Client: One arginine stands out in this site: it sits on a target strand, the only positively charged residue in a patch that is otherwise mostly greasy. The target is a FAS1-like dehydratase domain-containing protein from Thermogemmatispora, and the binder is a 74-residue minibinder. I want to learn what a binder needs here.
The target sequence is: MDLSTIELPDVTFTVEQVKAAEFASALDTQLATEADGAALVPIGMVFFVLCRDSATIFERLGVRWDRALFGGVRLEYTRQVRAGEQLVARSRFLSYRERPSAEGRLGILELETCYSASDGQLVLREVSTLIARGGLELS
The starting binder is: SRAIMERDEENNVSTFRISDDDDDDDEFDVLDITLTRLDDGTIIVEFNVFDEKSDRIPDEAEEMILLAIEWLLQ

Predicted starting complex, target first:
């Protein structure tokens, strides 16, 4: 399988300040702000809001949800996301490999998503590890 | 299973880890979250799941992840 030929559509994305504030409140804290008063999206919020939904990715790859596993994510911020700013998420598959396991074969997939601000500057690079029990079946 | 929280002040790394023991009392990781702050202002967050039999993060792990995020943000 050649993952470099599989394209995922760009997604325009905004984290509203009220959503960021609700997340901070759940952690008994307040939003950090920049010197100009702009509210910042909590870094940890990305596990729940900014990452592409893995279920949607597996569905596009034809992987049943009962065979789909989340292996991890690496996030590299050049700066924190500002509440209310519009980001464009652009994703591509980086790699796919298989390895044996006690219960058969695992497909191990890396997905890169780059989030850019409206001026084109990279804000956040995400690399997710997604695992498919039994490997990928591409039709 | 047990939660372990570690800070490496010298390298500016904070780690939240959930581990468990097998029948041989060997410790193994179930998941970890690491936050690293680099000198140039870059922030790296890594979340790793080591339980290959899980198809999703269970609800109990979600609460632990929220607590880990709170601790890491301190």
């Amino acid at each position: 399988m050649d993952l470099s030929t599989i394209e995922l559509p760009d997604v325009t994305f905004t984290v509203e300040q009220v959503k960021a504030a609700e997340f901070a409140s759940a952690l008994d804290t307040q939003l950090a702000t920049e010197a100009d008063g702009a509210a910042l999206v909590p870094i940890g919020m990305v596990f729940f809001v900014l990452c592409r939904d893995s279920a949607t990715i597996f569905e596009r790859l034809g992987v049943r949800w009962d065979r789909a596993l989340f292996g991890g994510v690496r996030l590299e911020y050049t700066r924190q996301v500002r509440a209310g700013e519009q980001l464009v998420a652009r994703s591509r598959f980086l790699s796919y490999r298989e390895r044996p396991s006690a219960e058969g074969r695992l497909g191990i997939l890396e997905l890169e998503t780059c989030y850019s601000a409206s001026d084109g500057q990279l804000v956040l690079r995400e690399v997710s590890t997604l695992i498919a029990r039994g490997g990928l079946e591409l039709s | 299973s047990r939660a372990i929280m570690e800070r490496d002040e010298e390298n500016n790394v904070s780690t939240f880890r959930i581990s468990d023991d097998d029948d041989d009392d060997d410790e193994f990781d179930v998941l970890d979250i690491t936050l690293t702050r680099l000198d140039d202002g870059t922030i790296i967050v890594e979340f790793n799941v080591f339980d290959e039999k899980s198809d999703r993060i269970p609800d109990e792990a979600e609460e632990m992840i929220l607590l880990a995020i709170e601790w890491l943000l301190q």

Consultant: The arginine is Arg74, on the target strand running from Phe70 to Tyr77. Beside that strand lie helix residues Phe23, Leu27, Phe47 and Phe48. The binder answers with its own strand, around residues 41 to 49, and a helix from about residue 52 onward. Every structure and every change in binding discussed here is a model's prediction; none has been observed in an experiment.

Client: Start with a trial of two strand mutations, Ile44→Val and Val49→Glu. How does the pair fare?

Consultant: It ranks much worse than the starting design, which stays the baseline. Binder Ile44 lies against the target's Arg74, while Val49 touches Phe70 and Gly71 and pairs backbone to backbone with Gly71. The model can't place the mutated strand reliably, so its new contacts are unknown. A likely reason is that Glu49 brings a charge to greasy Phe70, though the trial doesn't separate the two mutations.

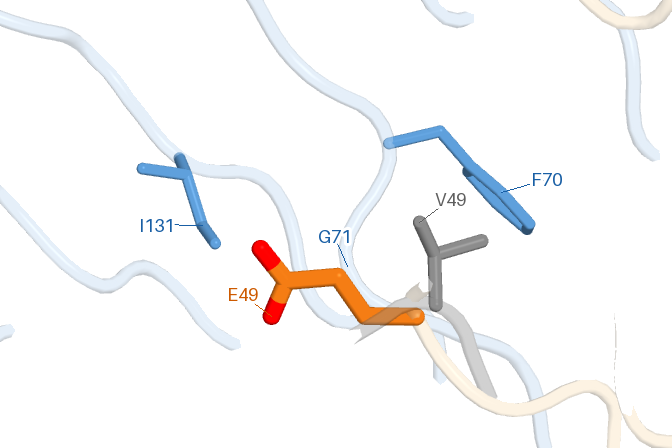
Val49→Glu near the target's Phe70, Gly71 and Ile131, with the old side chain in gray, the new one in orange and target residues in blue. Here and below, any dashes link polar atoms that lie close in one sampled model; only those that persist from model to model count as bonds in the text.

Client: Next, Thr42→Tyr on the strand with Asp55→Glu near the start of the helix?

Consultant: Computed binding goes down, and the baseline is unchanged. Yet Tyr42 gains contacts: where Thr42 only brushes the target's Tyr77, the tyrosine reaches Glu76, Tyr77 and Thr78 and hydrogen-bonds to Glu76. At position 55, aspartate's faint contact with Ala68 and Leu69 disappears with glutamate. That loss is small, so the contacts don't really explain the result.

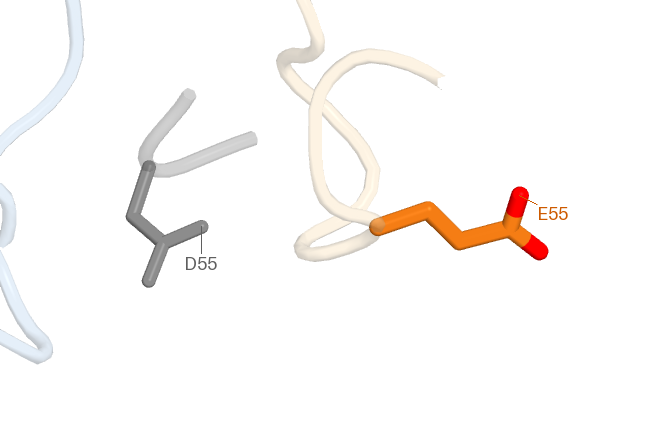
Asp55→Glu, with the old binder laid onto the new pose; no target residue is close enough to be drawn.

Client: Now two greasy-for-greasy swaps on the helix, Leu66→Phe and Ile69→Leu?

Consultant: They are predicted to be tolerated, with binding about level, so neither is carried forward. Leu66 sits against the target's Phe23 and Phe48; Phe66 keeps Phe48 but trades Phe23 for Leu27. Residue 69 rests on Gly44 either way. Presumably the match holds because both positions stay hydrophobic.

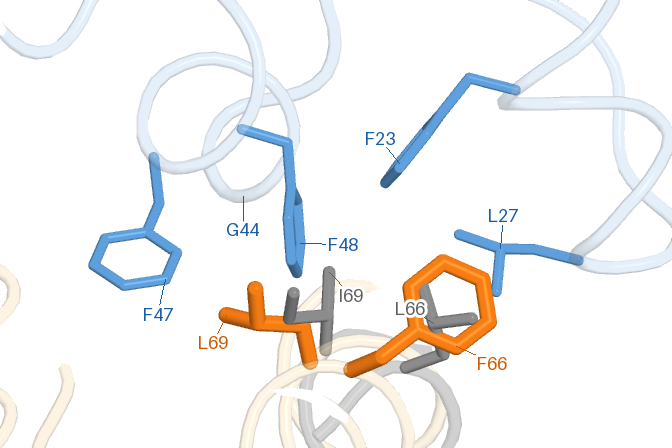
Leu66→Phe and Ile69→Leu near the target's Phe23, Leu27, Gly44, Phe47 and Phe48.

Client: What about Phe47→Ile in the strand, together with Pro58→Leu on the helix?

Consultant: This pair ranks better, and both mutations enter the new baseline. Ile47 keeps what the binder's Phe47 had: contact with the target's Phe47 and Val73, plus backbone pairing with Val73. Pro58 has no steady partner, whereas Leu58 meets the target's Phe47 and Phe70. That added hydrophobic contact is a plausible source of the gain, but the binder also shifts in its pose, and the trial can't divide the credit.

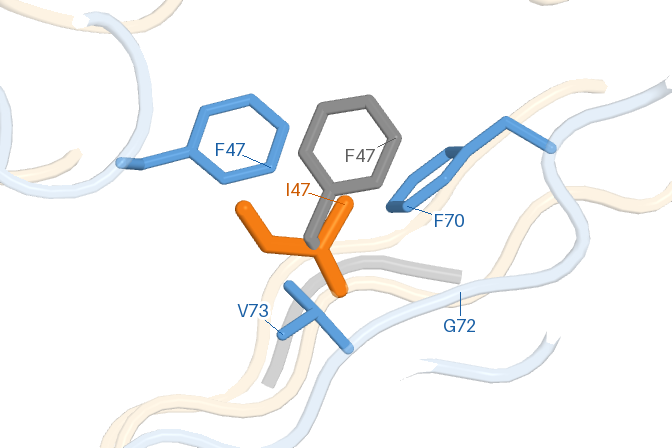
Phe47→Ile near the target's Phe47, Phe70, Gly72 and Val73.

Client: On that baseline, Glu62→Ile and Ile69→Arg, both on the helix?

Consultant: The combination is predicted to be damaging, and the baseline holds. Glu62 lies against the target's Phe48, and Ile69 against its Ile43 and Gly44; neither replacement keeps a steady contact. The pose moves, and binder Leu58, Leu66 and Leu67 lose their hold on Phe47, Phe48 and Leu27 respectively. One likely factor is Arg69, a charge where a greasy side chain had met Ile43.

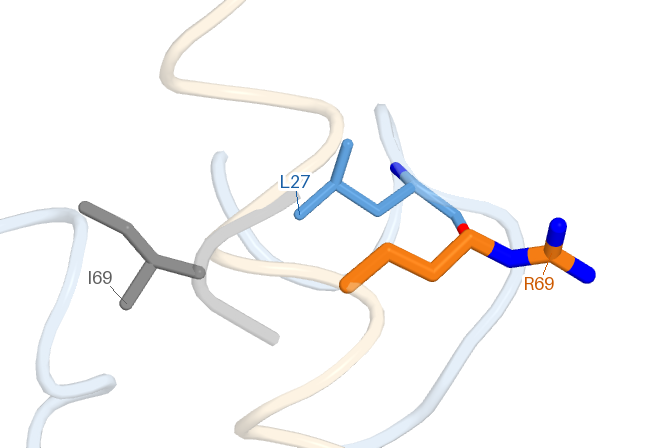
Ile69→Arg near the target's Leu27, with the old binder laid onto the new pose.

Client: A larger set: Ile47→His, Ser54→Asp, Glu62→Ala and Leu66→Phe?

Consultant: Together they rank much worse, so none is kept. In the baseline, Ile47 contacts the target's Phe47 and Val73, Ser54 hydrogen-bonds through its side chain to the backbone of Phe70, Glu62 touches Phe48, and Leu66 sits among Phe23, Leu27, Gly44 and Phe48. The new arrangement is too uncertain to read. Histidine's polarity may suit the Phe47 and Val73 surface poorly, but four simultaneous mutations leave the blame shared.

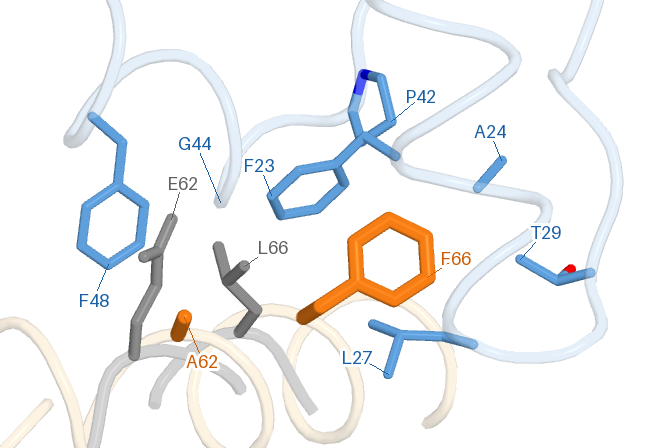
Glu62→Ala and Leu66→Phe near the target's Phe23, Ala24, Leu27, Thr29, Pro42, Gly44 and Phe48.

Client: Back to the strand facing Arg74: Ile44→Val with Glu46→Asp?

Consultant: Computed binding stays about where it was, and the baseline keeps Ile44 and Glu46. Val44 still lies against the target's Arg74 and Glu76, as isoleucine does. Asp46 still contacts Arg74 and forms a salt bridge with it. The likely reason for the tie is that each mutation shortens a side chain without changing its character.

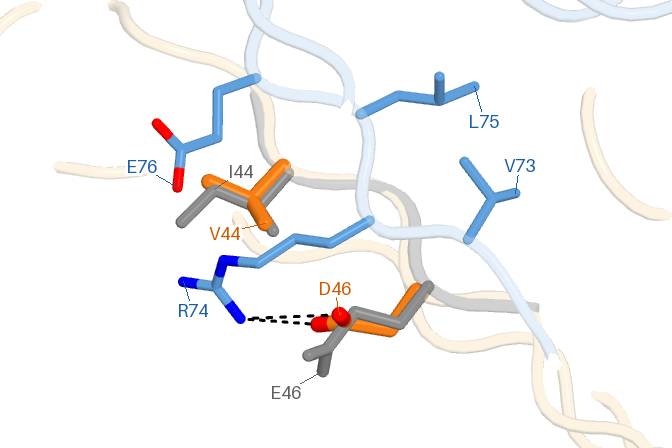
Ile44→Val and Glu46→Asp near the target's Val73, Arg74, Leu75 and Glu76.

Client: Then Thr42→Val and Glu46→Phe, also on the strand?

Consultant: That pair is predicted to be badly damaging, so the baseline stands. Valine at 42 grazes the target's Tyr77 just as threonine does. At 46, phenylalanine still touches Arg74, but the salt bridge is gone. Losing the negative charge opposite Arg74 is the likeliest explanation, though Thr42→Val isn't tested separately.

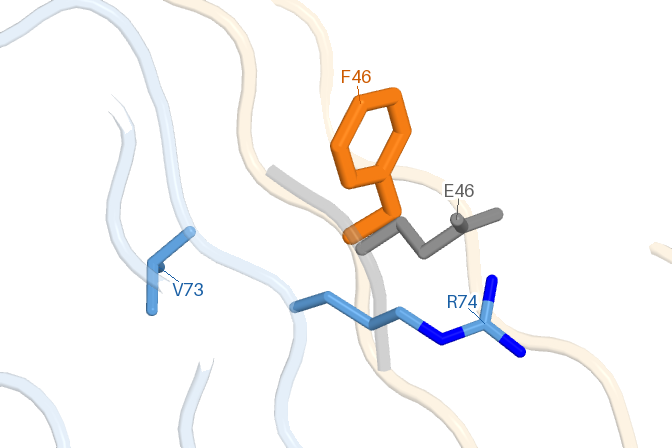
Glu46→Phe near the target's Val73 and Arg74.

Client: Ile44→Lys on the strand and Asp55→Arg on the helix?

Consultant: The pair ranks worse and is dropped. Lys44 keeps contact with the target's Glu76 but leaves Arg74, and the neighboring salt bridge from binder Glu46 to Arg74 is lost too. Arg55, by contrast, gains contact with Leu69 and Phe70, plus a backbone hydrogen bond with Phe70. Binder Leu58 lets go of the target's Phe47. Repulsion between Lys44 and Arg74, both positive, probably contributes.

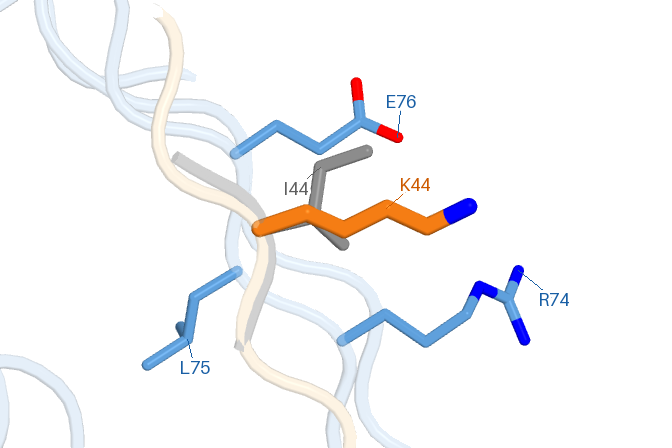
Ile44→Lys near the target's Arg74, Leu75 and Glu76.

Client: Ile44→Thr, with Glu62→Asp on the helix?

Consultant: Computed binding falls, leaving the baseline as it is. Thr44 makes only slight contact with the target's Arg74, Leu75 and Glu76, where Ile44 lies firmly against Arg74 and Glu76. Asp62 no longer reaches Phe48. Elsewhere, Glu52 loses its salt bridge with the target's Arg133, and Glu70 gains contact with Leu27. Both new side chains are smaller than the old, which may be why contact thins out.

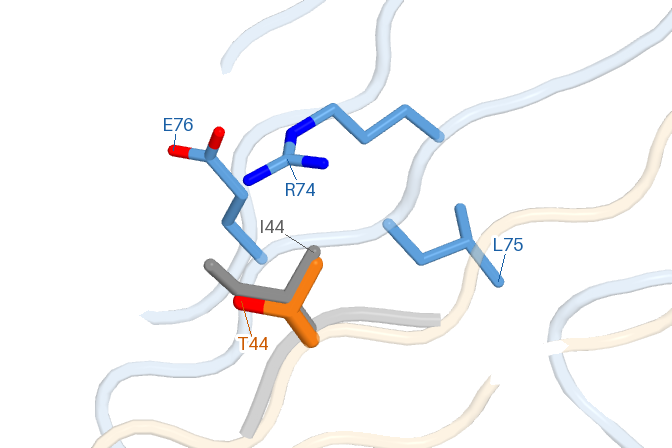
Ile44→Thr near the target's Arg74, Leu75 and Glu76.

Client: Ile43→Leu at one end of the strand and Leu73→Gln near the end of the helix?

Consultant: These two are predicted to be advantageous, and both join the baseline. The listed contacts hardly change: residue 43 still touches the target's Ile43 and pairs backbone to backbone with Tyr77, and residue 73 still rests on the target's Ile43. So the contacts don't say where the gain comes from.

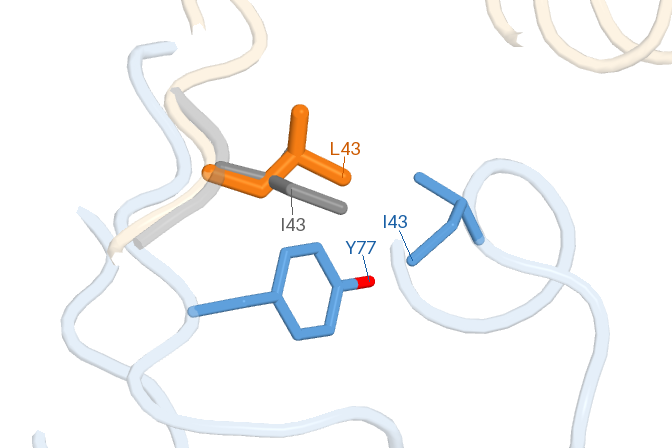
Ile43→Leu near the target's Ile43 and Tyr77.

Client: Gly41→Phe and Ile47→Gln, both on the strand?

Consultant: The result is much worse, and neither is kept. Gly41 merely brushes the target's Tyr77, while Ile47 contacts Phe47 and Val73 and pairs with Val73 through the backbone. The model has no dependable placement for the new side chains. Polar glutamine is probably a poor match for Phe47 and Val73, but bulky Phe41 could also be at fault.

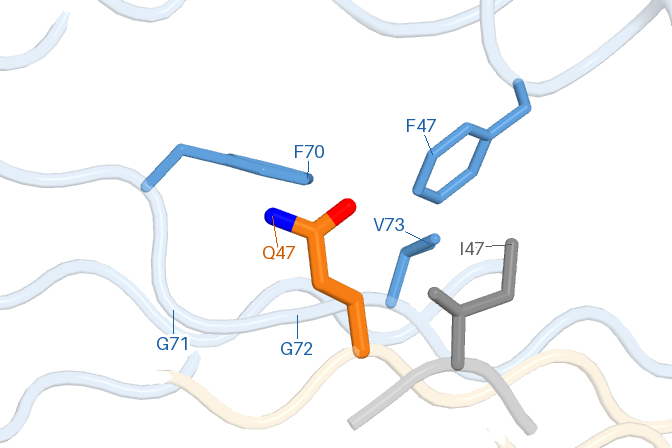
Ile47→Gln near the target's Phe47, Phe70, Gly71, Gly72 and Val73.

Client: Thr42→Ile on the strand and Glu62→Met on the helix?

Consultant: The pair ranks worse than the baseline, which carries on unaltered. Directly, little differs: Ile42 still only skims the target's Tyr77, and Met62 still touches Phe48. The losses are at neighbors, as Leu58 leaves the target's Phe70 and Leu67 leaves Leu27. Why these mutations should cause that isn't clear from the contacts.

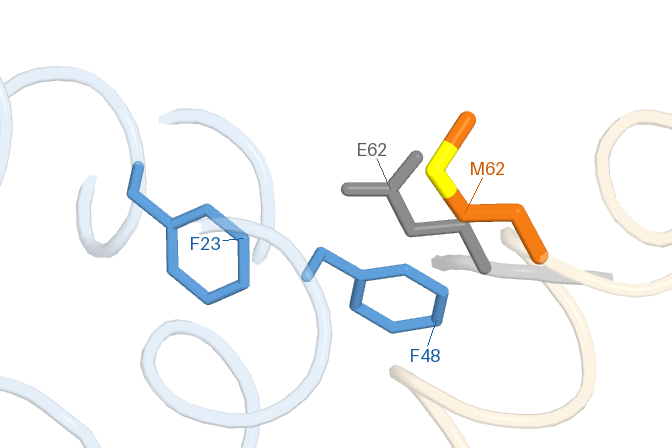
Glu62→Met near the target's Phe23 and Phe48.

Client: Leu43→Tyr and Val49→Thr, toward opposite ends of the strand?

Consultant: Computed binding goes down sharply, so Leu43 and Val49 stay. On paper the contacts grow: Tyr43 keeps the target's Ile43 and adds Tyr77 and Gln80, while Thr49's side chain hydrogen-bonds to the backbone of Phe70 and Gly71. Both positions keep their backbone pairing. The contacts therefore leave the drop unexplained, a reminder that more contacts needn't mean better predicted binding.

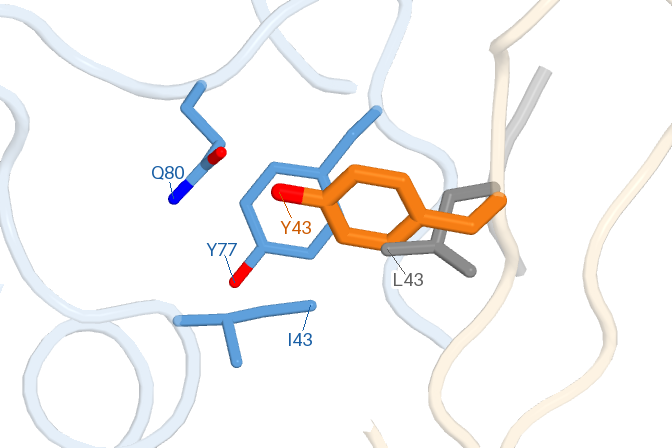
Leu43→Tyr near the target's Ile43, Tyr77 and Gln80.

Client: Thr34→Ile, on a different binder strand, and Asp55→Met on the helix?

Consultant: The pair ranks better, and both mutations are carried forward. Residue 34 has no steady target contact before or after. Asp55 makes only light contact with Ala68, Leu69 and Phe70; Met55 settles against Leu69, Phe70 and Ile131 and adds a backbone hydrogen bond with Phe70. An uncharged, greasy side chain likely suits those neighbors better, though a contribution from Ile34 can't be excluded.

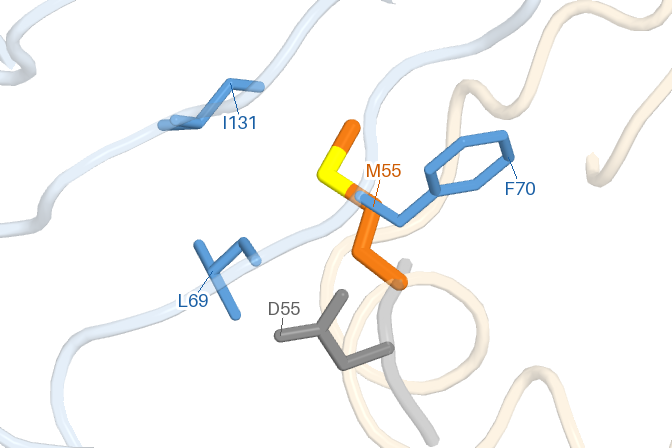
Asp55→Met near the target's Leu69, Phe70 and Ile131, with the old binder laid onto the new pose.

Client: Two more on the helix, Asp59→Ile and Glu62→Met?

Consultant: They are predicted to be damaging as a pair, and the baseline remains. Position 59 has no steady target partner with either residue. Met62 keeps the target's Phe48 and adds Phe47, while binder Glu52 loses contact with Leu69. That one lost contact is thin evidence, so the cause stays open.

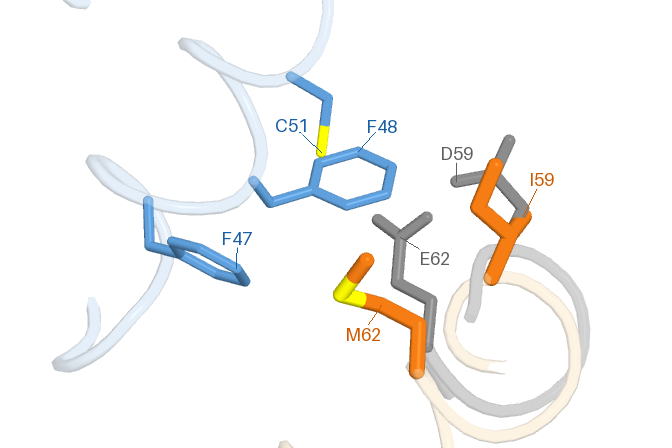
Asp59→Ile and Glu62→Met near the target's Phe47, Phe48 and Cys51.

Client: Glu46→Leu on the strand and Leu67→Asp on the helix?

Consultant: This ranks much worse, and both original residues stay. Glu46 contacts the target's Arg74 and forms a salt bridge with it; Leu67 rests on Leu27. The new pose isn't reliable enough to show replacements for either. The pair removes a negative charge facing Arg74 and places one beside greasy Leu27, so either mutation could plausibly do harm.

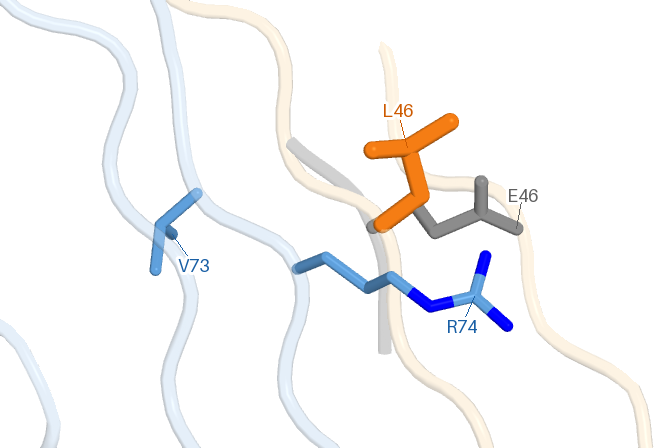
Glu46→Leu near the target's Val73 and Arg74.

Client: Leu66→Glu and Gln73→Leu, both on the helix?

Consultant: Computed binding goes up, and the baseline takes both, which returns position 73 to its starting residue. Glu66 keeps the target's Phe23 and Gly44 and gains Phe47, but gives up Leu27 and Phe48. Leu73 rests on Ile43, as glutamine does. Nearby, binder Ile65 and Glu62 now touch Phe47, though Glu62 leaves Phe48. A charge among so many greasy residues is surprising, and these contacts don't settle why it is favored.

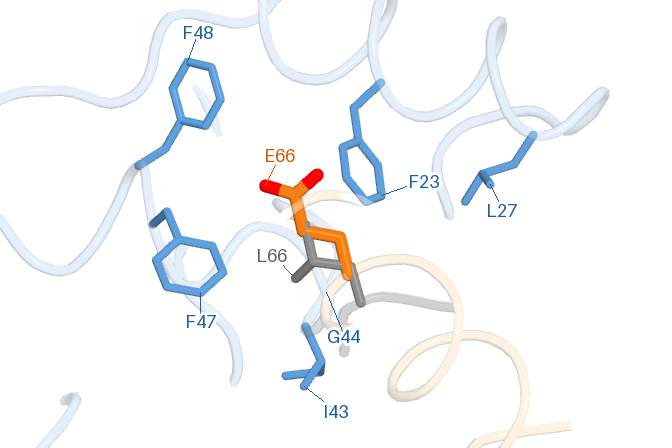
Leu66→Glu near the target's Phe23, Leu27, Ile43, Gly44, Phe47 and Phe48.

Client: And a set of four: Ile44→Val on the strand, with Ser54→Gly, Ala61→Ser and Ile69→Ala on the helix?

Consultant: The set is predicted to be advantageous, and all four are carried forward. Val44 keeps its contact with the target's Arg74. Positions 54 and 61 have no steady target contact before or after. Ala69 keeps Ile43 but gives up Gly44 and Val46. Around them, Leu43 gains Tyr77, Ile47 gains Phe47 and Glu62 gains Phe23, while Val49 loses Gly71 and both Glu52 and Met55 lose Leu69. With gains and losses mixed, no single mutation earns the credit.

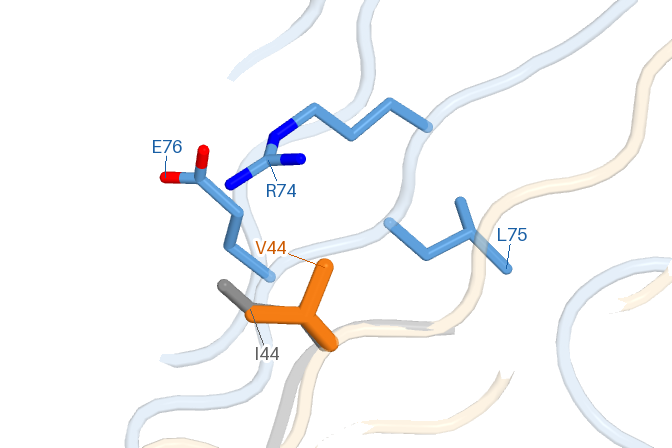
Ile44→Val near the target's Arg74, Leu75 and Glu76.

Client: So which design comes out on top?

Consultant: The one carrying those four mutations is the overall best, and it ranks far better than the starting design by prediction.
The final binder is: SRAIMERDEENNVSTFRISDDDDDDDEFDVLDIILTRLDDGTLVVEINVFDEKGMRILDESEEMIELAAEWLLQ

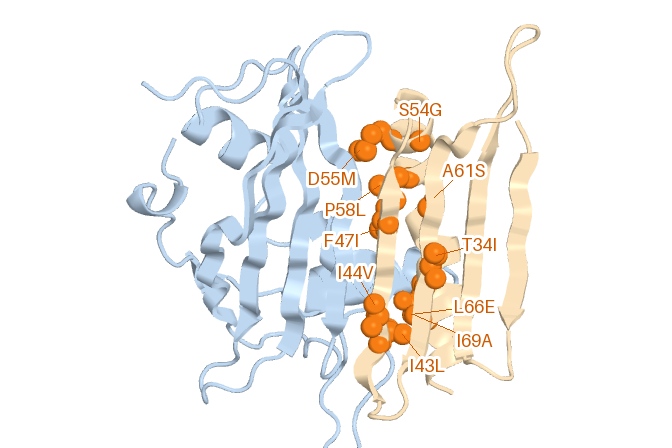
The whole final complex, with the target in pale blue, the binder in pale orange and the side chains that differ from the start as orange spheres.

Client: What does this target want from a binder, then?

Consultant: First, a strand that pairs with the target's own. In the final model, binder residues 43, 45, 47 and 49 pair backbone to backbone with Tyr77, Leu75, Val73 and Gly71. The predictions favor Leu43, Ile47 and Val49 there. Polar histidine or glutamine at 47, and glutamate or threonine at 49, appear only in trials that rank much worse, always with other mutations.

Client: And opposite Arg74?

Consultant: Keep an acid at 46. Aspartate is tolerated, while phenylalanine and leucine both fall in much worse pairs. Beside it, 44 favors isoleucine or valine; lysine and threonine both come in losing pairs. Thr42 is best left alone, since tyrosine, valine and isoleucine all sit in losing pairs, for reasons the contacts don't show.

Client: What should the helix offer?

Consultant: Greasy side chains at 55 and 58, where methionine and leucine meet Phe70, Phe47 and Phe48, and at 65 and 67 near Phe47 and Leu27. Avoid an acid at 67, with the caution that its one trial also removes Glu46. Keep Glu62: isoleucine, alanine, aspartate and methionine there all belong to losing combinations. At 69, avoid arginine; leucine is tolerated and alanine belongs to a winning set.

Client: So no charges against the greasy patch?

Consultant: Not as a blanket rule. Glu66 is in a winning pair, and in the final model its side chain hydrogen-bonds to the backbone of the target's Ile43 and Gly44. The predictions favor a mostly greasy helix with acids at chosen spots, beside a strand that keeps its acid facing Arg74. Since nearly every mutation is tested in company, these are leanings to check one at a time.